Client: The site on this ASCH domain-containing protein from Staphylococcus auricularis mixes lysines and arginines with tyrosines and exposed loops. How does a binder satisfy charged, polar and greasy surfaces at once?

The target sequence is: MELQQLIGPTDSVILLSLQEPYFNKILSGEKHYEYRKRFKKHSTKALIYISKTQKQVVGMIQFGQPVIDRVDEIAAIAERDQPGHYDAIKSYLGEAKQGYAIPVEAVYLFELVTLAELKRQDPSFSVPQSYRGIQPSDPIWELVRHLEVKQRVISDDC

The starting design, a 92-residue minibinder, is: NPDTAEGYQKQNGGIEKTSLEVYLDMLRDIMELAEQLIALIIQLAIVIFISPGDKKKAKELIKLIKAFIKEIIKRSKNLIKGMIKDIINALQ

Predicted structure:
């Protein structure tokens, strides 16, 4: 099964930087939400670039409709999902009027794509500091759309 | 330290997008869907005019066109609601 078969014609695709420990917690099923101060207000399919350590694209996360609420409500979601994380998320979100809890619906692992391969496909390629949109016209799409999906991990919603 | 506020700041928000940047990203996405919708409508016209016997292709295109219209409306509603909420918050 190729990556492009997982992406519908109206899907919003992004490239998202994530450090390995957070990705591993999502992959293992320990972490079911991603938290951001601001994000797109609909579901997305996120190609995950592992920053700092691996420096490569490793998979895709299907994100659902974000929960957008007051900071203390988002921190409460984090506490229920990962006990002990209330204060960390509340402090991260800080003085914002609202935050985003972005549910993880599925994770797909595929063939690894190194930073060097990305730059060969698109010499102007830069690692996103947070995330950015990917369009069908982007040169890196031709590189990733045919990648073989090696594993699917379905996140259990509770 | 991925389980700390500092960890989340580095991982989740090293450089945060502004509200304007998010709105422009969403608007760009809507415009891309609209361009594809126009292309689908043109393809449907070609099928009807050039291949009128191909009812299955026409039905497939109509289904896609409906899906694009629905998604454009949904995203436009979400964009407008977000902008209104930001304006209200700024006036308080």

Consultant: Each substitution tests that balance against the current lead, the best design so far. All structures here are computed, and every effect comes from a model's assessment of the predicted interface rather than from measurement.

Client: Take F68→M first. In the binder's third helix, F68 lies against target P9 and T10.

Consultant: By the model, this variant is far less likely to bind, and it has no reliable pose. A broad, rigid ring probably covers that proline and threonine in a way flexible methionine cannot. F68 stays.

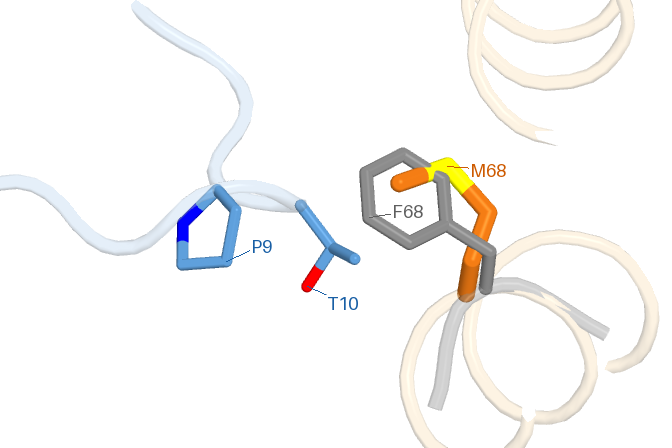
Binder F68→M, overlaid on the lead's pose, near target P9 and T10, with the old side chain gray, the new one orange and target residues blue. Throughout, dashed lines are the polar contacts of just the one model drawn; the text goes by what most predictions agree on, which may be fewer bonds.

Client: Binder R75, in the same helix, hydrogen-bonds to the backbone of target T10 and rests on H42. What about R75→Y?

Consultant: The predicted likelihood of binding is about the same. Tyrosine keeps the H42 contact without the hydrogen bond, while binder D29 gains a bond to target H42. The arginine's bond seems replaceable, but the current lead stands.

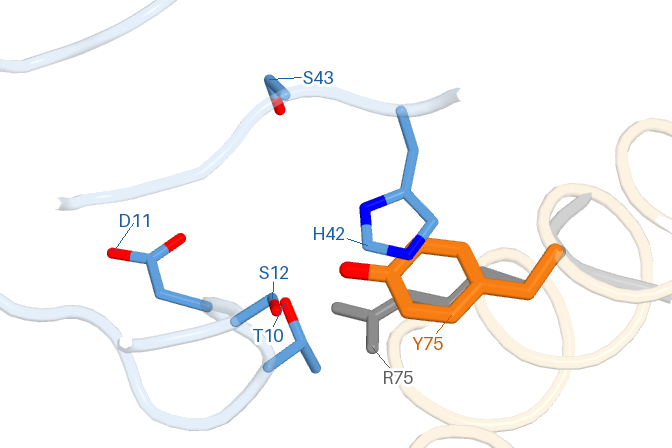
Binder R75→Y near target T10, S12 and H42.

Client: And L33→T? That leucine, in the binder's second helix, sits against target T10.

Consultant: Binding becomes much less likely, and the model cannot place the binder with confidence. Threonine is shorter, more polar and less comfortable in a helix, so it plausibly fails to fill the space beside T10. Leucine remains.

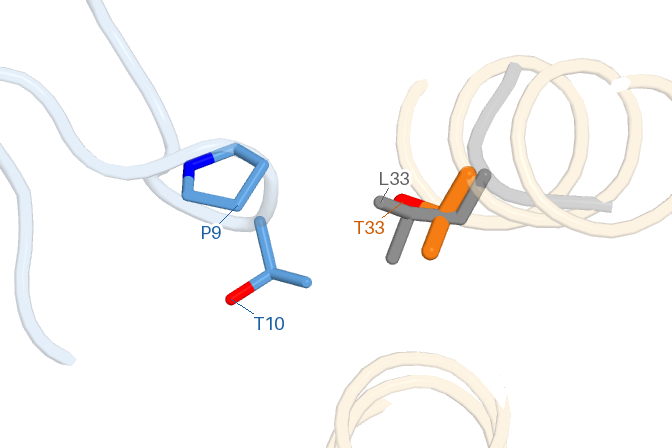
Binder L33→T, overlaid on the lead's pose, near target P9 and T10.

Client: Along that helix, binder D29 forms a salt bridge with target K40 and a hydrogen bond with Q135. How does D29→Y fare?

Consultant: It is far less likely to bind, by the model, with no dependable pose to inspect. Tyrosine removes the charge that complements K40 and puts a large ring in a polar spot. Either could be responsible, and D29 is kept.

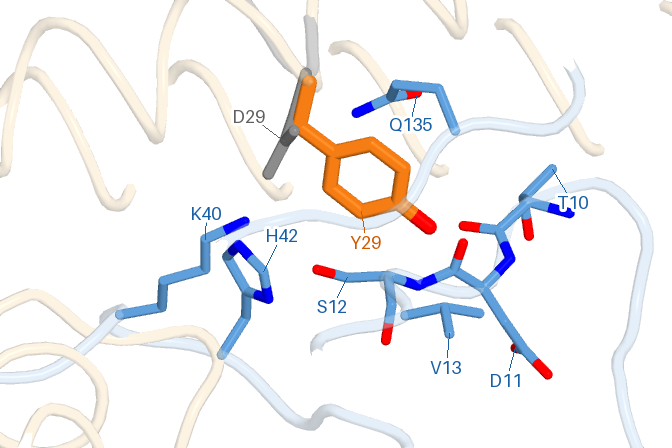
Binder D29→Y, overlaid on the lead's pose, near target K40, H42 and Q135.

Client: Binder G13 lies in a loop and has no consistent target contact. What does G13→A do?

Consultant: The model finds binding neither more nor less likely. The added methyl only grazes target Q129, apparently too little to matter, so it is not adopted.

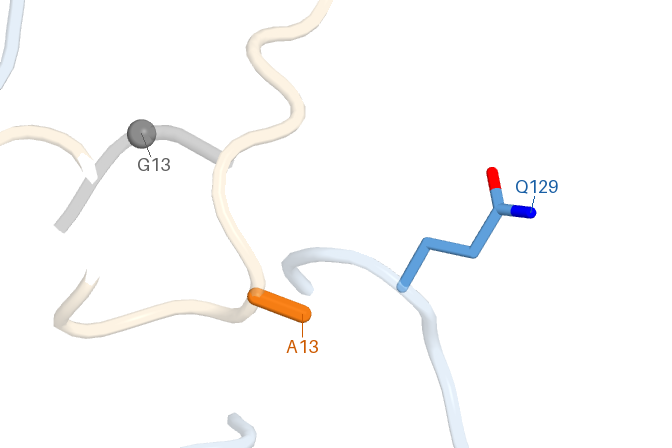
Binder G13→A near target Q129, with the earlier binder overlaid on the new pose.

Client: Consider E16→A together with L33→M. The binder's loop residue E16 leans on target K37 and hydrogen-bonds to Y92, while L33 meets target T10.

Consultant: This pair is less likely to bind, by the model, and is set aside. Methionine still reaches T10, but alanine gives up both K37 and Y92 and merely brushes target R38. Losing those polar partners is a plausible cost, though the two substitutions cannot be separated.

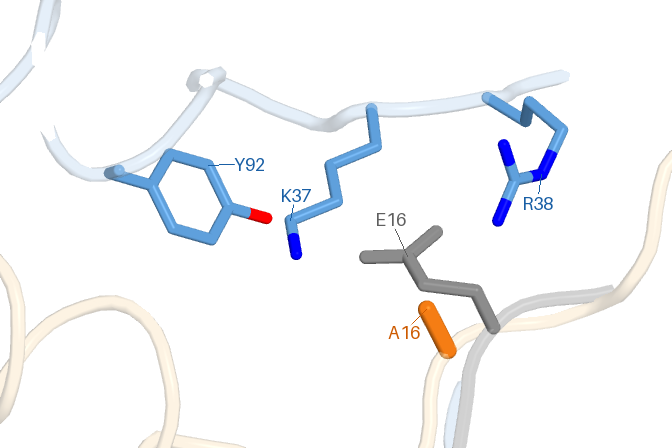
Binder E16→A near target K37, R38 and Y92.

Client: What of E32→S, in the binder's second helix, where glutamate lies against target Q135?

Consultant: The model rates it more likely to bind, and it becomes the current lead. Serine hydrogen-bonds to Q135, and binder D29 picks up a bond to target S12. A short hydroxyl may suit the neutral glutamine better than a long, charged side chain does.

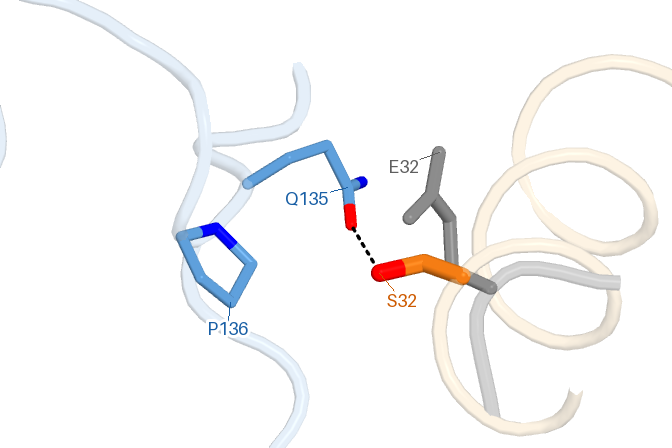
Binder E32→S near target Q135 and P136.

Client: Now A5→D with R28→E. In the binder's first helix, A5 nestles against target A88, S91 and Y92. Binder R28 only skims target Q135.

Consultant: Together they are less likely to bind, by the model, so neither is retained. E28 remains marginal, while D5 keeps just a faint touch on Y92, and binder Y8 loses its hydrogen bond to target H85 and its contact with A88. A charge in alanine's snug place may unsettle this helix, but R28→E could contribute.

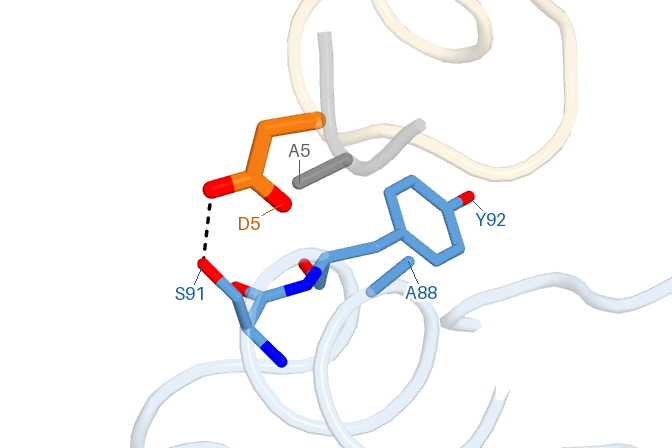
Binder A5→D near target A88, S91 and Y92.

Client: Near the binder's N-terminus, D3 makes a salt bridge with target K25 and touches H85. How about D3→M?

Consultant: Predicted binding is about as likely as before. Methionine spreads across target P21, Y22, K25 and H85, so new packing may offset the lost charge pair. The current lead keeps D3.

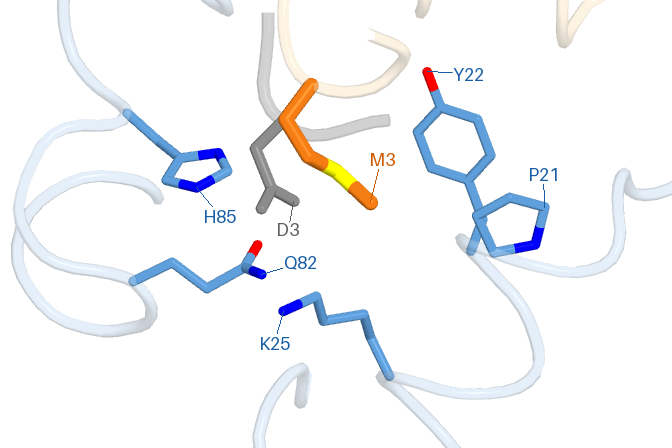
Binder D3→M near target P21, Y22, K25 and H85.

Client: Suppose I15→Y accompanies N78→L. The binder's loop residue I15 contacts target Q129, and N78, in the third helix, hydrogen-bonds to the backbone of target K41.

Consultant: That variant is more likely to bind, by the model, and both substitutions enter the current lead. Y15 still lies on Q129, while L78 exchanges the hydrogen bond for packing against K41 and H42. Lysine's hydrocarbon stem and histidine's ring can both accommodate leucine, but neither substitution can be credited alone.

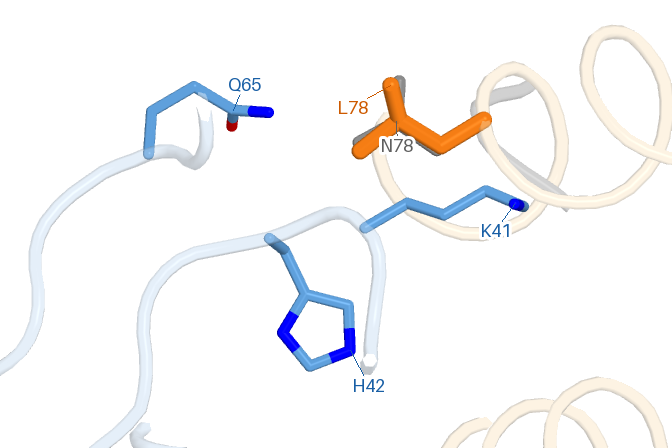
Binder N78→L near target K41 and H42.

Client: Binder M26, in the second helix, now rests against target K40 and K41. What happens with M26→E?

Consultant: Binding is more likely, by the model, and E26 joins the current lead. It forms a salt bridge with K40 and both touches and hydrogen-bonds to target H42. Binder Q36 also gains contact with target P136. Glutamate probably helps by answering a positive charge that methionine could only lie beside.

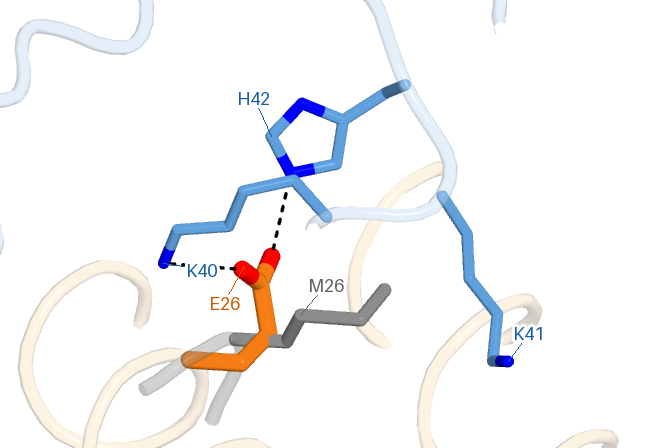
Binder M26→E near target K40, K41 and H42.

Client: And K85→E? In the current lead, this third-helix lysine hardly reaches target Q98.

Consultant: The modelled likelihood of binding holds steady. Glutamate is just as distant a partner for Q98, suggesting that charge matters little at this edge. K85 stays.

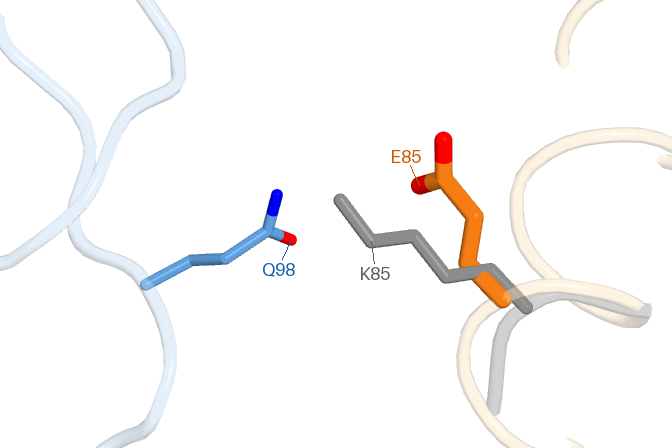
Binder K85→E near target Q98.

Client: What if K85→E, at that peripheral spot, comes with D25→W? Binder D25, in the second helix, pairs with target K40 and hydrogen-bonds to the backbone of G133.

Consultant: By the model, the combination is about equally likely to bind, and it is not carried forward. E85 has no regular contact, and tryptophan lies on target R132 and G133. Since K85→E alone makes little difference, the ring's packing may compensate for the lost bonds, especially with binder E26 and D29 still available to K40.

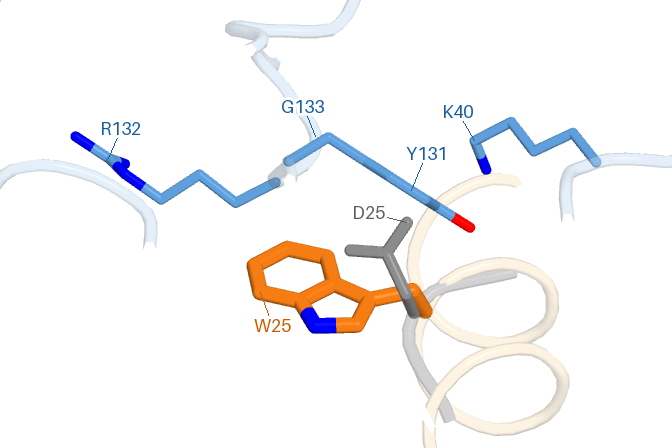
Binder D25→W near target K40, R132 and G133.

Client: Binder E16 contacts target K37 and Y92, hydrogen-bonding to the latter. What follows from E16→D?

Consultant: The model sees no real change in the likelihood of binding. Aspartate preserves the Y92 bond and makes a salt bridge with K37, while binder Q11 and N12 each lose a hydrogen bond to the target. Either acid seems to serve, and E16 remains.

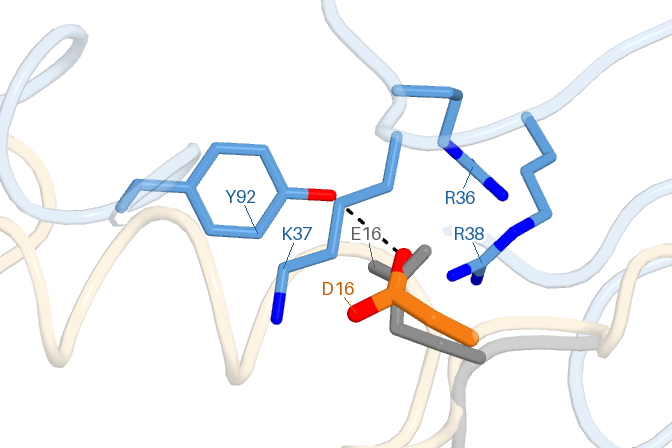
Binder E16→D near target K37, R38 and Y92.

Client: Then G7→D with Y15→F. In the binder's first helix, G7 bonds through its backbone to target Y22, and binder Y15 sits on target Q129.

Consultant: This variant is as likely to bind as the current lead, by the model, and does not replace it. D7 touches Y22 without that hydrogen bond, and F15 keeps the Q129 contact. The hydroxyl of Y15 looks dispensable, unless the two effects cancel.

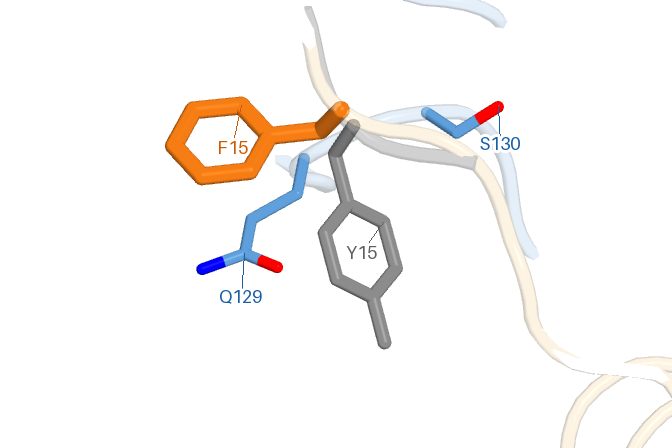
Binder Y15→F near target Q129 and S130.

Client: How do A5→G and F68→W do together? Binder A5 fits against target A88, S91 and Y92, and binder F68 covers target P9 and T10.

Consultant: They make binding less likely, by the model, and both are dropped. Tryptophan maintains contact with P9 and T10, whereas glycine scarcely reaches alanine's three partners. Removing the methyl may cost packing and helix stability, although the larger ring could also be at fault.

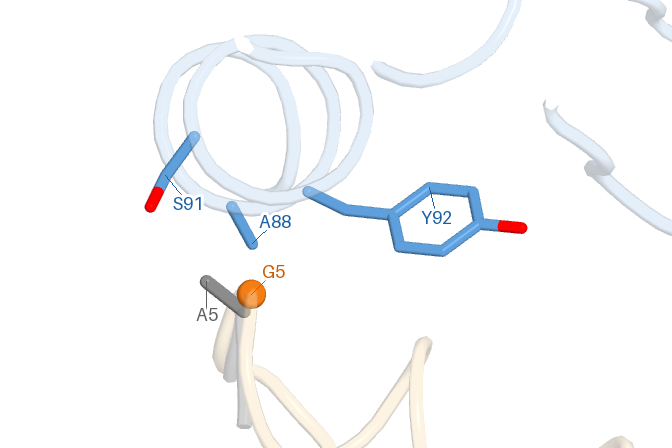
Binder A5→G near target A88, S91 and Y92.

Client: Binder K10, in the first helix, hydrogen-bonds through its backbone to target Q19. What about K10→E?

Consultant: The predicted chance of binding is essentially unchanged. The bond persists, as one would expect when it does not involve the side chain. The current lead keeps lysine.

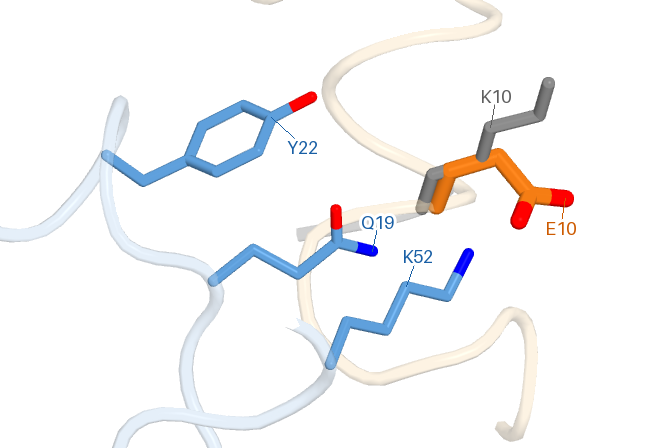
Binder K10→E near target Q19, Y22 and K52.

Client: And S19→V? This serine in the binder's second helix only grazes target R38.

Consultant: It is no more or less likely to bind, by the model. Valine makes equally little contact with R38, probably too little for its greasiness to count, so serine stays.

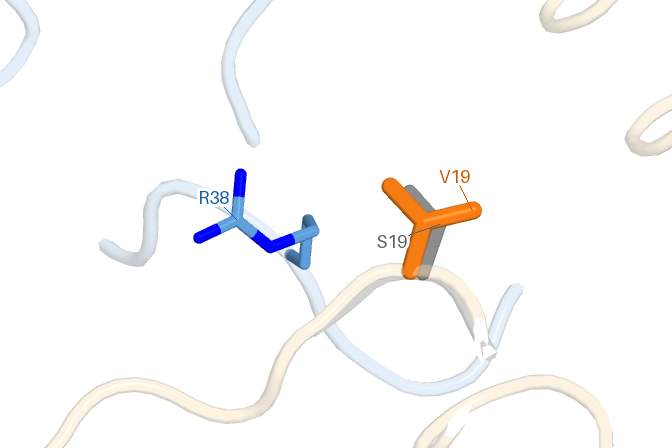
Binder S19→V near target R38.

Client: Which design comes out best overall?

Consultant: The one carrying I15→Y, M26→E, E32→S and N78→L. By the model, it is far more likely to bind than the starting design, and its interface is predicted with confidence.

Its sequence is: NPDTAEGYQKQNGGYEKTSLEVYLDELRDIMSLAEQLIALIIQLAIVIFISPGDKKKAKELIKLIKAFIKEIIKRSKLLIKGMIKDIINALQ

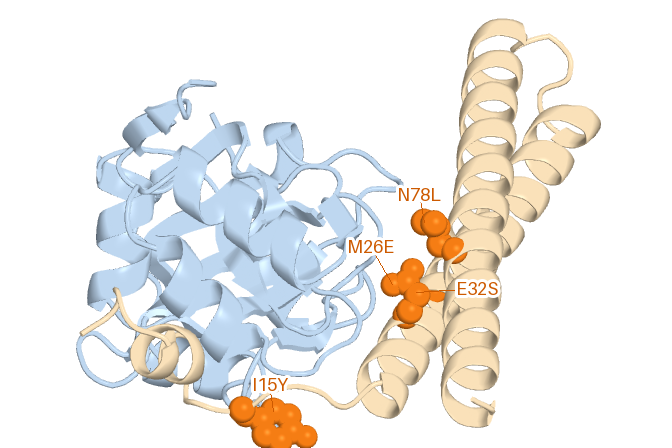
The final complex, with the target pale blue, the binder pale orange and side chains that differ from the start shown as orange spheres.

Client: So what does this target want from a binder?

Consultant: The predictions favor substantial hydrophobic side chains against target P9 and T10, supplied by binder L33 and F68. Around target K40 and H42 they favor acids, particularly binder E26 and D29, while a ring is tolerated at binder position 25. Small, polar S32 suits target Q135. Binder L78 against target K41 and H42, and Y15 against Q129, are supported as a pair.

At the target's A88, S91 and Y92 patch, the modelled interface uses binder A5 and Y8, with an acid at binder position 16 between target K37 and Y92. The case for alanine at 5, and for needing that acid, rests on paired substitutions.

The predictions argue against threonine at binder position 33, methionine at 68 and tyrosine at 29, and more tentatively against aspartate or glycine at 5. Side chains that only skirt the target, or positions that bond through the backbone, show little to gain from the substitutions tried.